The problem at this site was to cover exposed hydrophobic side chains on a small protein while accommodating the polar groups and strand backbone around them, since a polar group stripped of water needs a new partner. The target was the molybdopterin synthase sulfur carrier subunit from Ixodidae (hard ticks), possibly just one domain of it, and the binder was an antibody Fv.

Target sequence: MPGWLSVRLLLFANARELAGTSEASLIVPAVLRDVDELKQIIFAAHPKLATLEHSAVIAVNESYIEPGVEVTLRQGDEVAFIPAISGG

Starting Fv: VH: EVQLVESGGNLVQPGGSLRLSCEVSGFTISKYDMSWVRQAPGQGLEWLSIIDRNGRTGYAESVKDRFTISRPDSKNTLYLQMNSLRAEDTGTYFCARPPQPYTDDKDVWGQGTTVTVSS VL: DIQMTQSPSSLSASVGDRVTITCQASQDIYKLLNWYQQKPGKAPKLLIYGASKLQTGVSSKFSGSGSGTHFTLTISSLQPEDIATYYCQQLSEGSSSFGGGTKVEIK

The two are predicted to dock like this:
């Protein structure tokens, strides 16, 4: 279905610190080409998170998203932005 | 420069058909959602249809099964095929690139093309 | 289909007045609501997306608020260039619709 969705963006560790919140609403398309497109939407909404682009992983409803796979979302999904805590 | 130019509006009898075109310059149409919106004389805006960047389509109930949105890959042009036209379809038809959230890309609208359905 | 009830249908206010326009959705649309301005003889122009987010290049005199079913557009200080009809638009998955519009005039 075409159109926009509203999802819950959950921000952990230094992502929370950079964004200034632990949770935010995020407007997304229902279908995304891959997880990198979802990251770019997150960075457009929260620019300071872009410094974590290469170290962060995304989980949707507690499931990690594989690179290169089409991402399908639903209204109210929980999108977790999870930076690497050590190393990096 | 980003620009949308509609054409194909005309006088047509009830029950007739018409195809509107929207020629796009300044961006690749297949990378964006595209939409049709109409406005009857002196009335408000009415959303009609959308095609998303993945080719999925949506329609207002008032035009579902009579109107078809399309964008052939090779033409950078959006179309609206209108069949079984009625007097209530009279109005100005805009094509639009809807807003994308969180981006500097603005919504873009054409100037509109006028469709009159009367005997 | 989601019905959008916009009020008032028209208003007249003085230069410098704070103007408030509302939209009510027939069901929960979260924050999936945009506000547009349309001047006579022109195509519409986006002001606010996602209920409250100001579009790039739009004056900060415009602000939006709300979520769920009740939404508000505010013009902080009305000026002659703000004479227009304003529309809300819901963008829930699978469909869209506009409110009936609010025509804003200067006394």
């Amino acid at each position: 279905m075409p159109g926009w969705l509203s999802v819950r963006l959950l921000l952990f560790a230094n992502a929370r610190e950079l964004a200034g919140t632990s949770e935010a609403s995020l407007i997304v398309p229902a279908v995304l080409r891959d997880v990198d497109e979802l990251k770019q939407i997150i960075f457009a909404a929260h620019p300071k998170l872009a410094t974590l682009e290469h170290s962060a992983v995304i989980a949707v409803n507690e499931s990690y998203i594989e690179p290169g796979v089409e991402v399908t979302l639903r209204q109210g999904d929980e999108v977790a932005f999870i930076p690497a805590i050590s190393g990096g | 420069e980003v620009q949308l130019v509609e054409s194909g509006g005309n006088l047509v009898q009830p029950g007739g058909s018409l195809r509107l075109s929207c020629e796009v310059s300044g961006f690749t149409i297949s990378k964006y959602d595209m939409s049709w919106v109409r406005q009857a004389p002196g009335q408000g805006l009415e959303w009609l249809s959308i095609i998303d960047r993945n080719g999925r389509t949506g329609y207002a109930e008032s035009v579902k099964d009579r109107f078809t949105i399309s964008r052939p890959d090779s033409k950078n042009t959006l179309y609206l095929q209108m069949n079984s036209l009625r007097a209530e379809d009279t109005g100005t038809y805009f094509c639009a690139r809807p807003p994308q959230p969180y981006t500097d890309d603005k919504d873009v609208w054409g100037q509109g093309t006028t469709v009159t359905v009367s005997s | 289909d989601i019905q959008m009830t916009q009020s008032p249908s028209s208003l007249s206010a003085s230069v410098g007045d704070r103007v408030t326009i509302t939209c009510q959705a027939s069901q929960d649309i979260y924050k999936l609501l945009n506000w547009y301005q349309q001047k006579p003889g022109k195509a519409p122009k986006l002001l606010i997306y996602g209920a409250s987010k100001l579009q790039t290049g739009v004056s900060s005199k415009f602000s939006g608020s709300g979520s769920g079913t009740h939404f508000t557009l505010t013009i902080s200080s009305l000026q002659p260039e703000d004479i227009a009809t304003y529309y809300c638009q819901q963008l829930s998955e699978g469909s869209s619709s506009f409110g009936g519009g609010t025509k804003v005039e200067i006394k």

All structures and effects on binding here are a prediction model's presumably reasonable guesses, and none was measured. Numbering is sequential along each chain. Residues marked heavy or light belong to the Fv, and all others to the target. Each variant was built on and compared with the baseline, the best design up to that point.

Heavy Y102R with light N34E ranked far worse. In the baseline, heavy Y102 in CDR-H3 lay against L26, I27, I41, A44 and A45 and hydrogen-bonded to the I27 backbone, while light N34 in CDR-L1 touched W4. The variant could not be placed reliably on the target. Charges probably suited these nonpolar surroundings poorly, though neither substitution was tested alone.

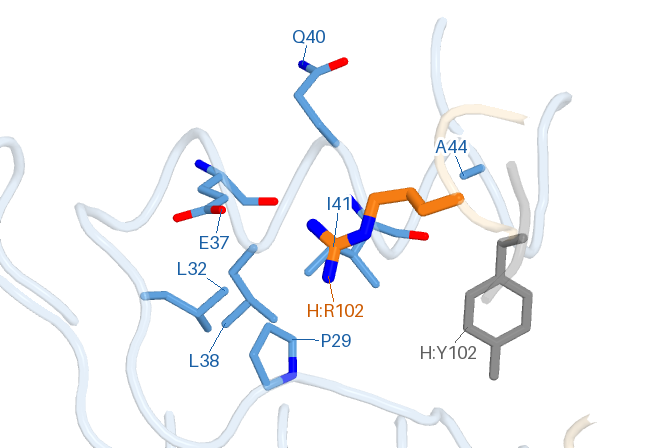
Heavy Y102R overlaid on the baseline pose near E37, I41 and A44, with the old side chain gray, the new one orange and target residues blue. The close-ups each come from a single predicted structure, whose polar contacts are dashed; the text goes by what most predictions agree on, which may be fewer bonds.

Heavy T57I left predicted binding unchanged. Threonine and isoleucine at this CDR-H2 position both only grazed P2, so the extra hydrophobicity apparently had little to work on.

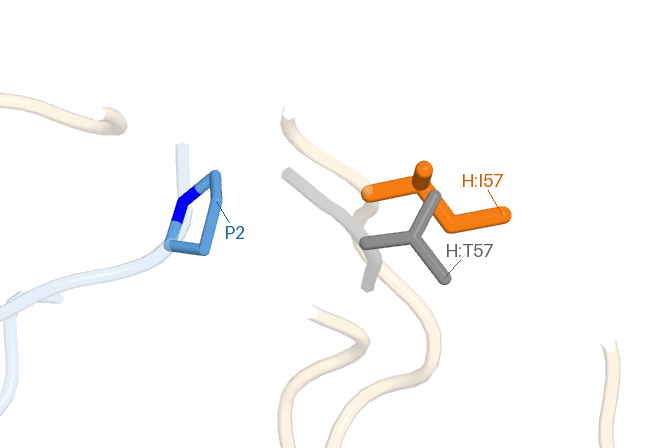
Heavy T57I beside target P2.

Next door, heavy G58E ranked about level with the baseline. Glutamate rested against P2 where glycine had hardly reached it, but proline offers no complementary charge, and the added contact brought no evident benefit.

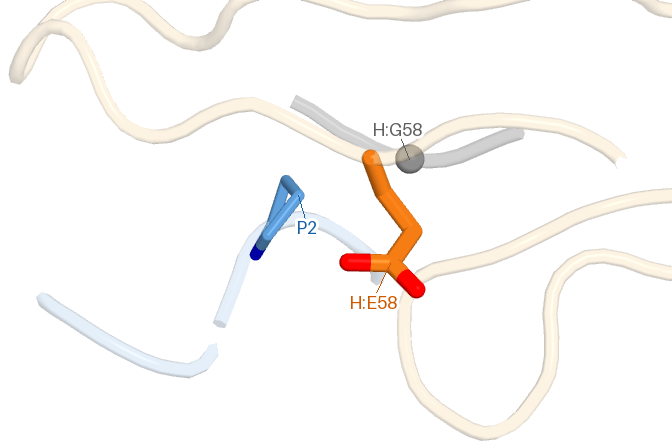
Heavy G58E with target P2.

With heavy R56E, computed binding stayed about the same. The CDR-H2 arginine had lain against V31, whereas glutamate merely brushed M1 and P2, and light E93 lost its contact with L5. Tolerance of a charge reversal suggested that this position contributed little at that stage.

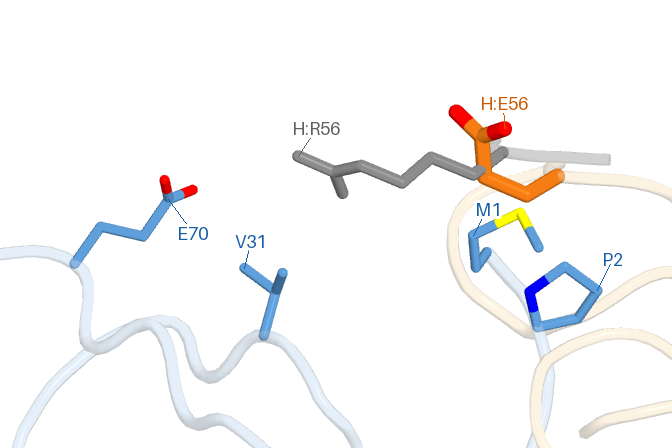
Heavy R56E among target M1, P2, V31 and E70.

The combination of heavy Y102F, light K31R and light L32T was predicted to destabilize the complex severely, and no trustworthy pose emerged. Phenylalanine kept the ring of heavy Y102 but lacked its hydroxyl. In CDR-L1, threonine shortened a leucine that had covered W4, L5, S6 and I27, and arginine replaced a lysine at the fringe of I27. The loss could not be assigned to any one substitution.

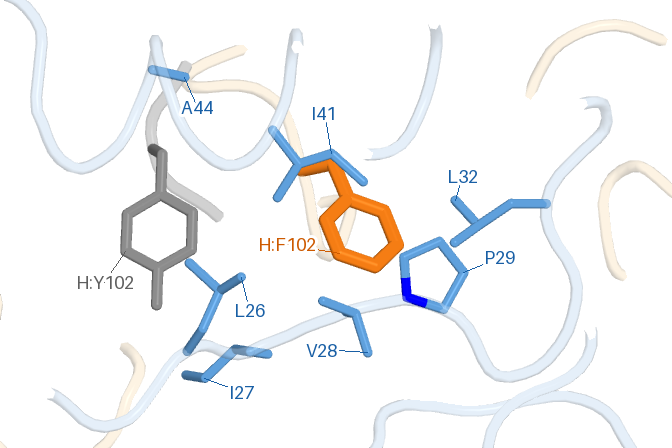
Heavy Y102F overlaid on the baseline pose, with target L26, I27, I41 and A44.

Heavy Q100K ranked better and became the baseline. Both side chains at this CDR-H3 position made only glancing contact with W4. Lysine can interact favorably with an indole ring, but the contacts did not explain the gain.

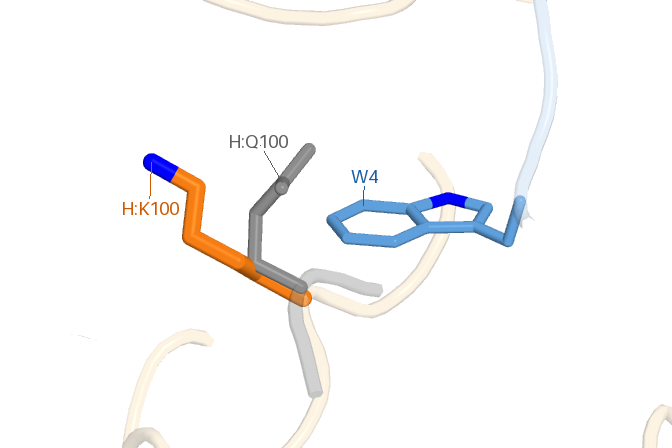
Heavy Q100K next to target W4.

Computed binding went up with light K31I, which was carried forward. Lysine had just reached S25, while isoleucine settled against both S25 and I27. A branched hydrophobic side chain probably covered this strand surface better than a flexible, charged one.

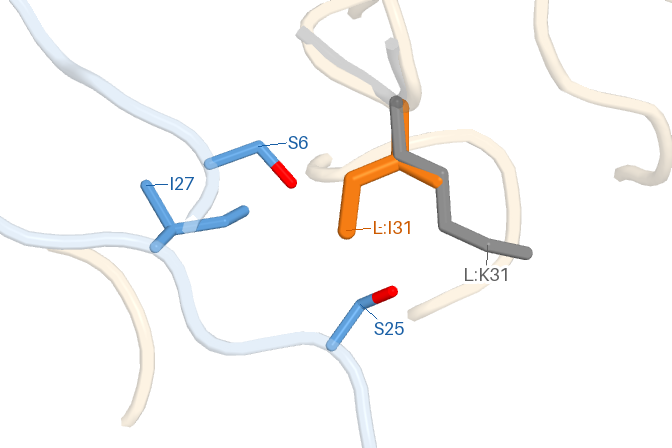
Light K31I with target S6, S25 and I27.

Predicted binding was essentially unchanged by heavy N54F in CDR-H2. Asparagine had skimmed V31, and phenylalanine spread over V31, L32 and R33. Heavy R53 also came close to the like-charged R33, which may have offset the new packing. The substitution was not kept.

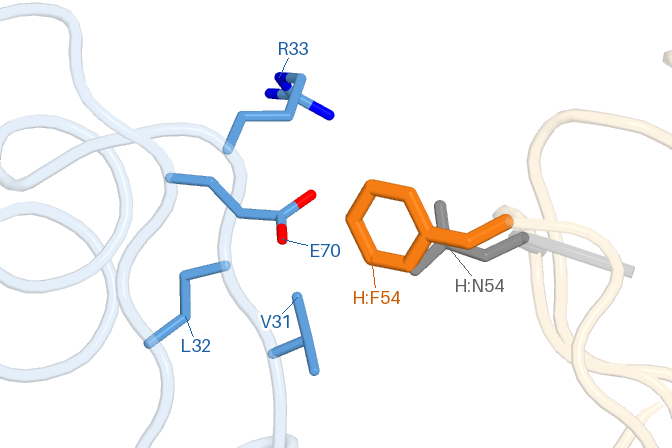
Heavy N54F near target V31, L32 and R33.

Light L91F and light S92G, both in CDR-L3, were together predicted to stabilize the complex, and both entered the baseline. Leucine by then had little contact with W4, whereas phenylalanine lay against W4 and I27. Glycine replaced a serine loosely touching P2 and W4 and formed a backbone-to-backbone hydrogen bond with W4. The larger ring and more flexible backbone may each have helped.

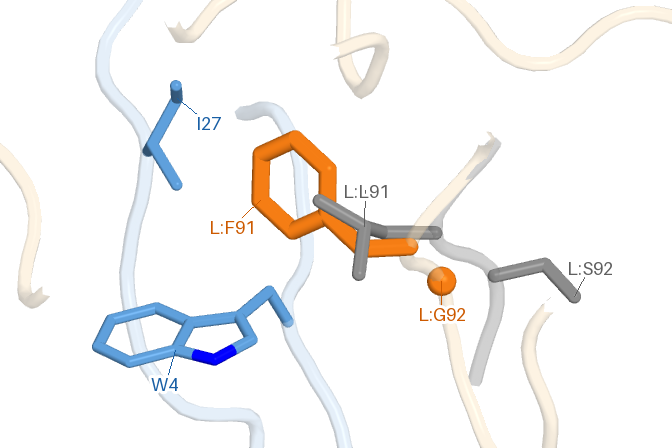
Light L91F and light S92G with target W4 and I27.

Heavy I50L, light L32S and light E93Y together improved predicted binding and were all retained. Heavy L50 in CDR-H2 covered P2 as isoleucine had, and light Y93 in CDR-L3 met Q75 where glutamate had met L5. Light S32 traded leucine's packing for hydrogen bonds to Q75 and to S6, the latter involving the backbone of both residues.

New hydrogen bonds also joined heavy D52 to the G3 backbone and the light I29 backbone to Q75, and heavy R56 formed a salt bridge with E70. These gains apparently outweighed the loss of the light G94 backbone bond to P2, along with heavy R56's contact with M1 and light Y30's with Q75.

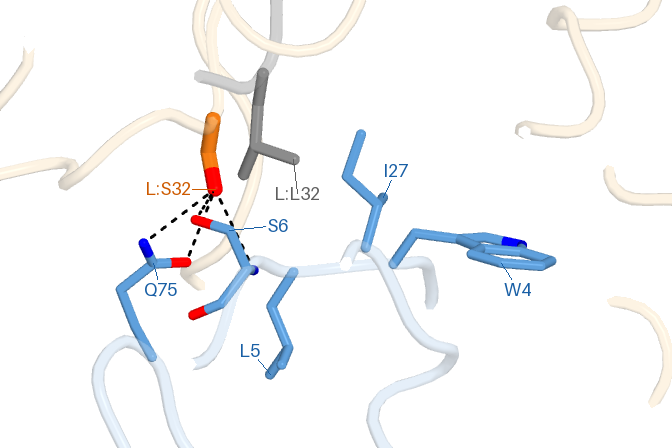
Light L32S with target W4, L5, S6, I27 and Q75.

Computed binding went down sharply with heavy P101F plus light G92Q, and the placement of the Fv became uncertain. Proline in CDR-H3 had fitted against W4 and I27, and glycine had supplied the backbone bond to W4. Larger side chains may have crowded the tryptophan or reshaped either loop.

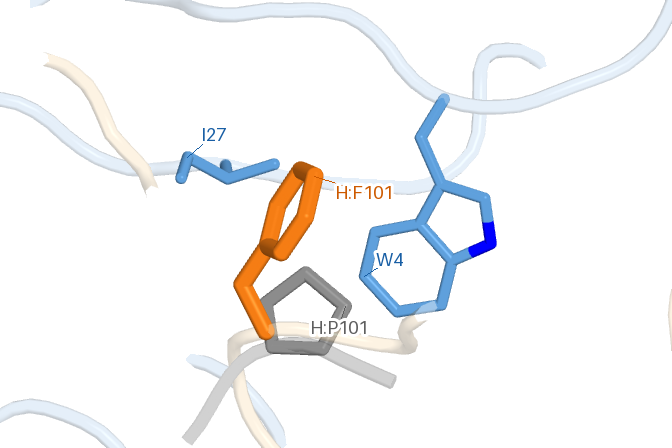
Heavy P101F overlaid on the baseline pose beside target W4 and I27.

Light S32L, a return to the starting residue, ranked far worse. Leucine regained its contacts with W4, L5, S6 and I27, and light Y30 touched Q75 again, but the serine's hydrogen bonds disappeared. So did the links from heavy D52 to G3, heavy R56 to E70 and light I29 to Q75. This single substitution isolated the serine's importance in this baseline and suggested that it let the wider polar network form.

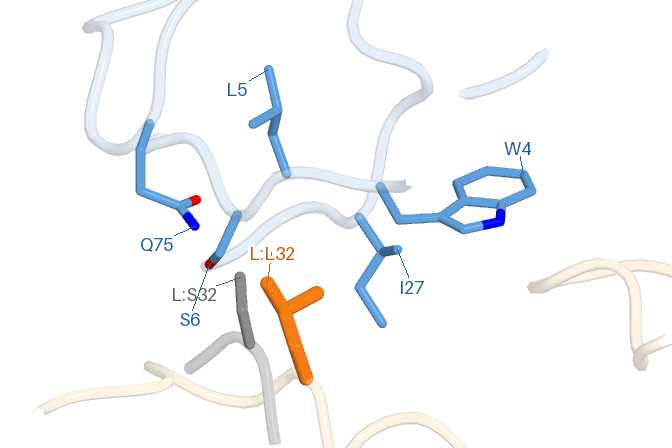
Light S32L against target W4, L5, S6, I27 and Q75.

Predicted binding was greatly reduced by heavy Y102G, light I31L and light G94K. Heavy G102 kept no consistent contact with the tyrosine's hydrophobic patch. Light L31 retained a backbone bond to S6 but lost isoleucine's packing against S6, S25 and I27, and light K94 in CDR-L3 grazed G3 instead of M1 and P2. The Fv shifted, with heavy W47, P98 and P99 meeting the target's N-terminus while heavy D52 and R56 left P2. Lost hydrophobic coverage was a plausible cause, though the substitutions were not separated.

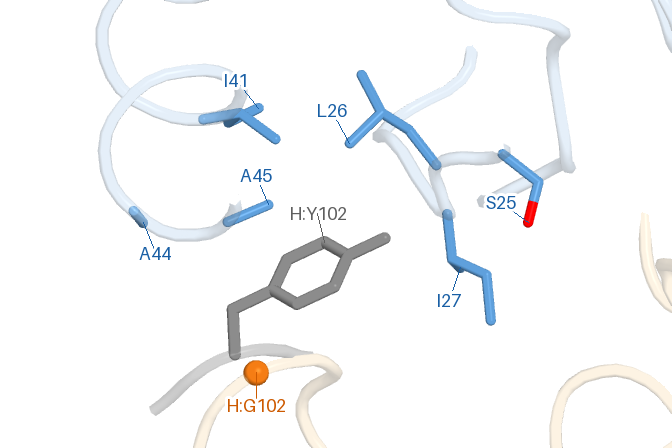
Heavy Y102G with target L26, I27, I41, A44 and A45.

Light S32G, light Y49F and light G94A were predicted to destabilize the complex strongly. The pose moved, leaving light G32 faintly touching Y64 with none of the serine's hydrogen bonds. Framework residue light Y49 had rested on I27, but phenylalanine found no lasting partner. Light A94 touched V69 and made a backbone bond to E66, while the E70 salt bridge and light I29's bond to Q75 vanished. The result fitted a need for the serine hydroxyl without isolating it.

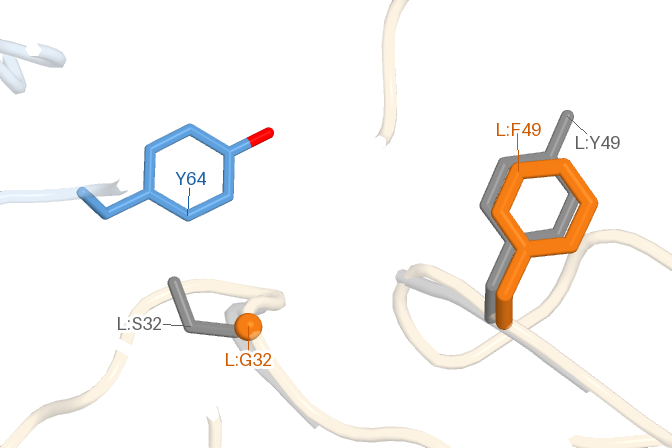
Light S32G and light Y49F near target Y64, with the baseline laid onto the variant's pose.

Heavy Y102I, light S32N and light F91L ranked worse, and the Fv was modelled on a different surface. Heavy I102 left the I27 and I41 patch for F12, E62, Y64 and I82. Light N32 hydrogen-bonded to S63 and the Y64 backbone instead of S6 and Q75, and light L91 only brushed S63 where phenylalanine had covered W4, L5 and I27. The new contacts evidently did not make up for the old ones.

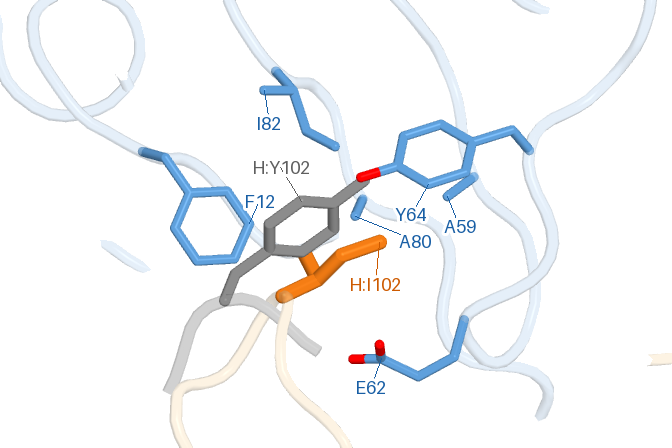
Heavy Y102I among target F12, E62, Y64 and I82, with the baseline laid onto the variant's pose.

With heavy M34L, heavy P101A and light Y30D, computed binding went down steeply and no dependable pose was found. Heavy M34 in CDR-H1 had no regular target contact, so any effect there was probably indirect. Alanine removed the proline ring from W4 and I27, and aspartate replaced a CDR-L1 tyrosine spanning S6, V7, R8 and S25. Any attraction to R8 was not enough to rescue the combination.

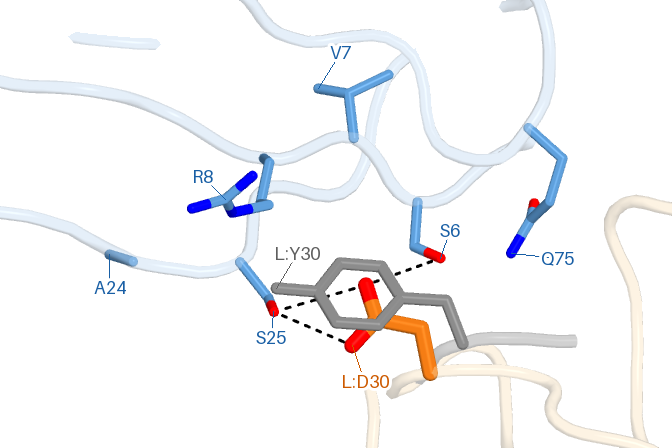
Light Y30D with target S6, V7, R8 and S25.

Heavy K100R left predicted binding about the same, so lysine stayed. Lysine by now lay against W4, and arginine did likewise, suggesting that either long, positive side chain suited the indole.

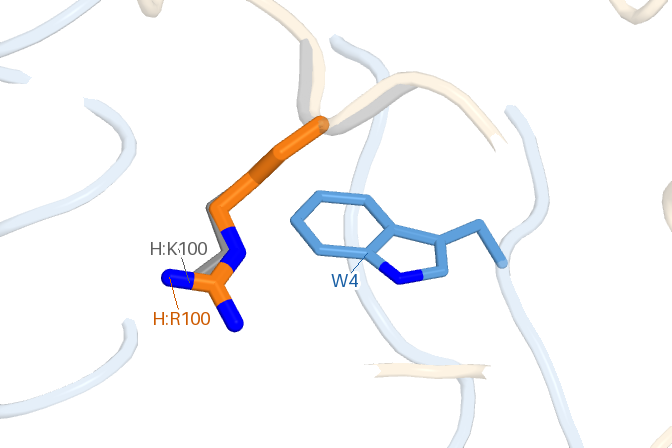
Heavy K100R beside target W4.

The best design overall carried heavy I50L and Q100K with light K31I, L32S, L91F, S92G and E93Y. It ranked far better than the start, and its interface was predicted with confidence.

Final Fv: VH: EVQLVESGGNLVQPGGSLRLSCEVSGFTISKYDMSWVRQAPGQGLEWLSLIDRNGRTGYAESVKDRFTISRPDSKNTLYLQMNSLRAEDTGTYFCARPPKPYTDDKDVWGQGTTVTVSS VL: DIQMTQSPSSLSASVGDRVTITCQASQDIYISLNWYQQKPGKAPKLLIYGASKLQTGVSSKFSGSGSGTHFTLTISSLQPEDIATYYCQQFGYGSSSFGGGTKVEIK

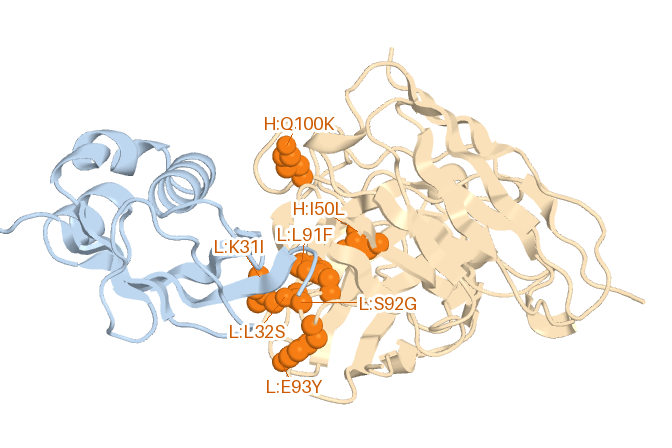
The whole final complex, with the target pale blue, the binder pale orange and side chains that differ from the start as orange spheres.

The predictions favored a binder that enclosed W4 and I27 with heavy P101 and light F91, with lysine or arginine at heavy 100 alongside W4 and a branched hydrophobe at light 31 against I27. Tyrosine at heavy 102 covered the patch around I41 and bonded to the I27 backbone. Every variant replacing heavy Y102 or P101 ranked lower, although each also carried other substitutions.

Along the strand from W4 to R8, the predictions favored hydrogen bonding: serine at light 32 for S6 and Q75, the best-supported choice, and glycine at light 92 for the W4 backbone. Light Y30 covered the rest of that stretch, and heavy R53 and R56 paired with E37 and E70 at the rim.

The predictions argued against leucine at light 32 and, less specifically, against combinations that stripped the central rings or put charges in place of hydrophobic contacts. Extra bulk at heavy 54, 57 or 58 offered no predicted advantage.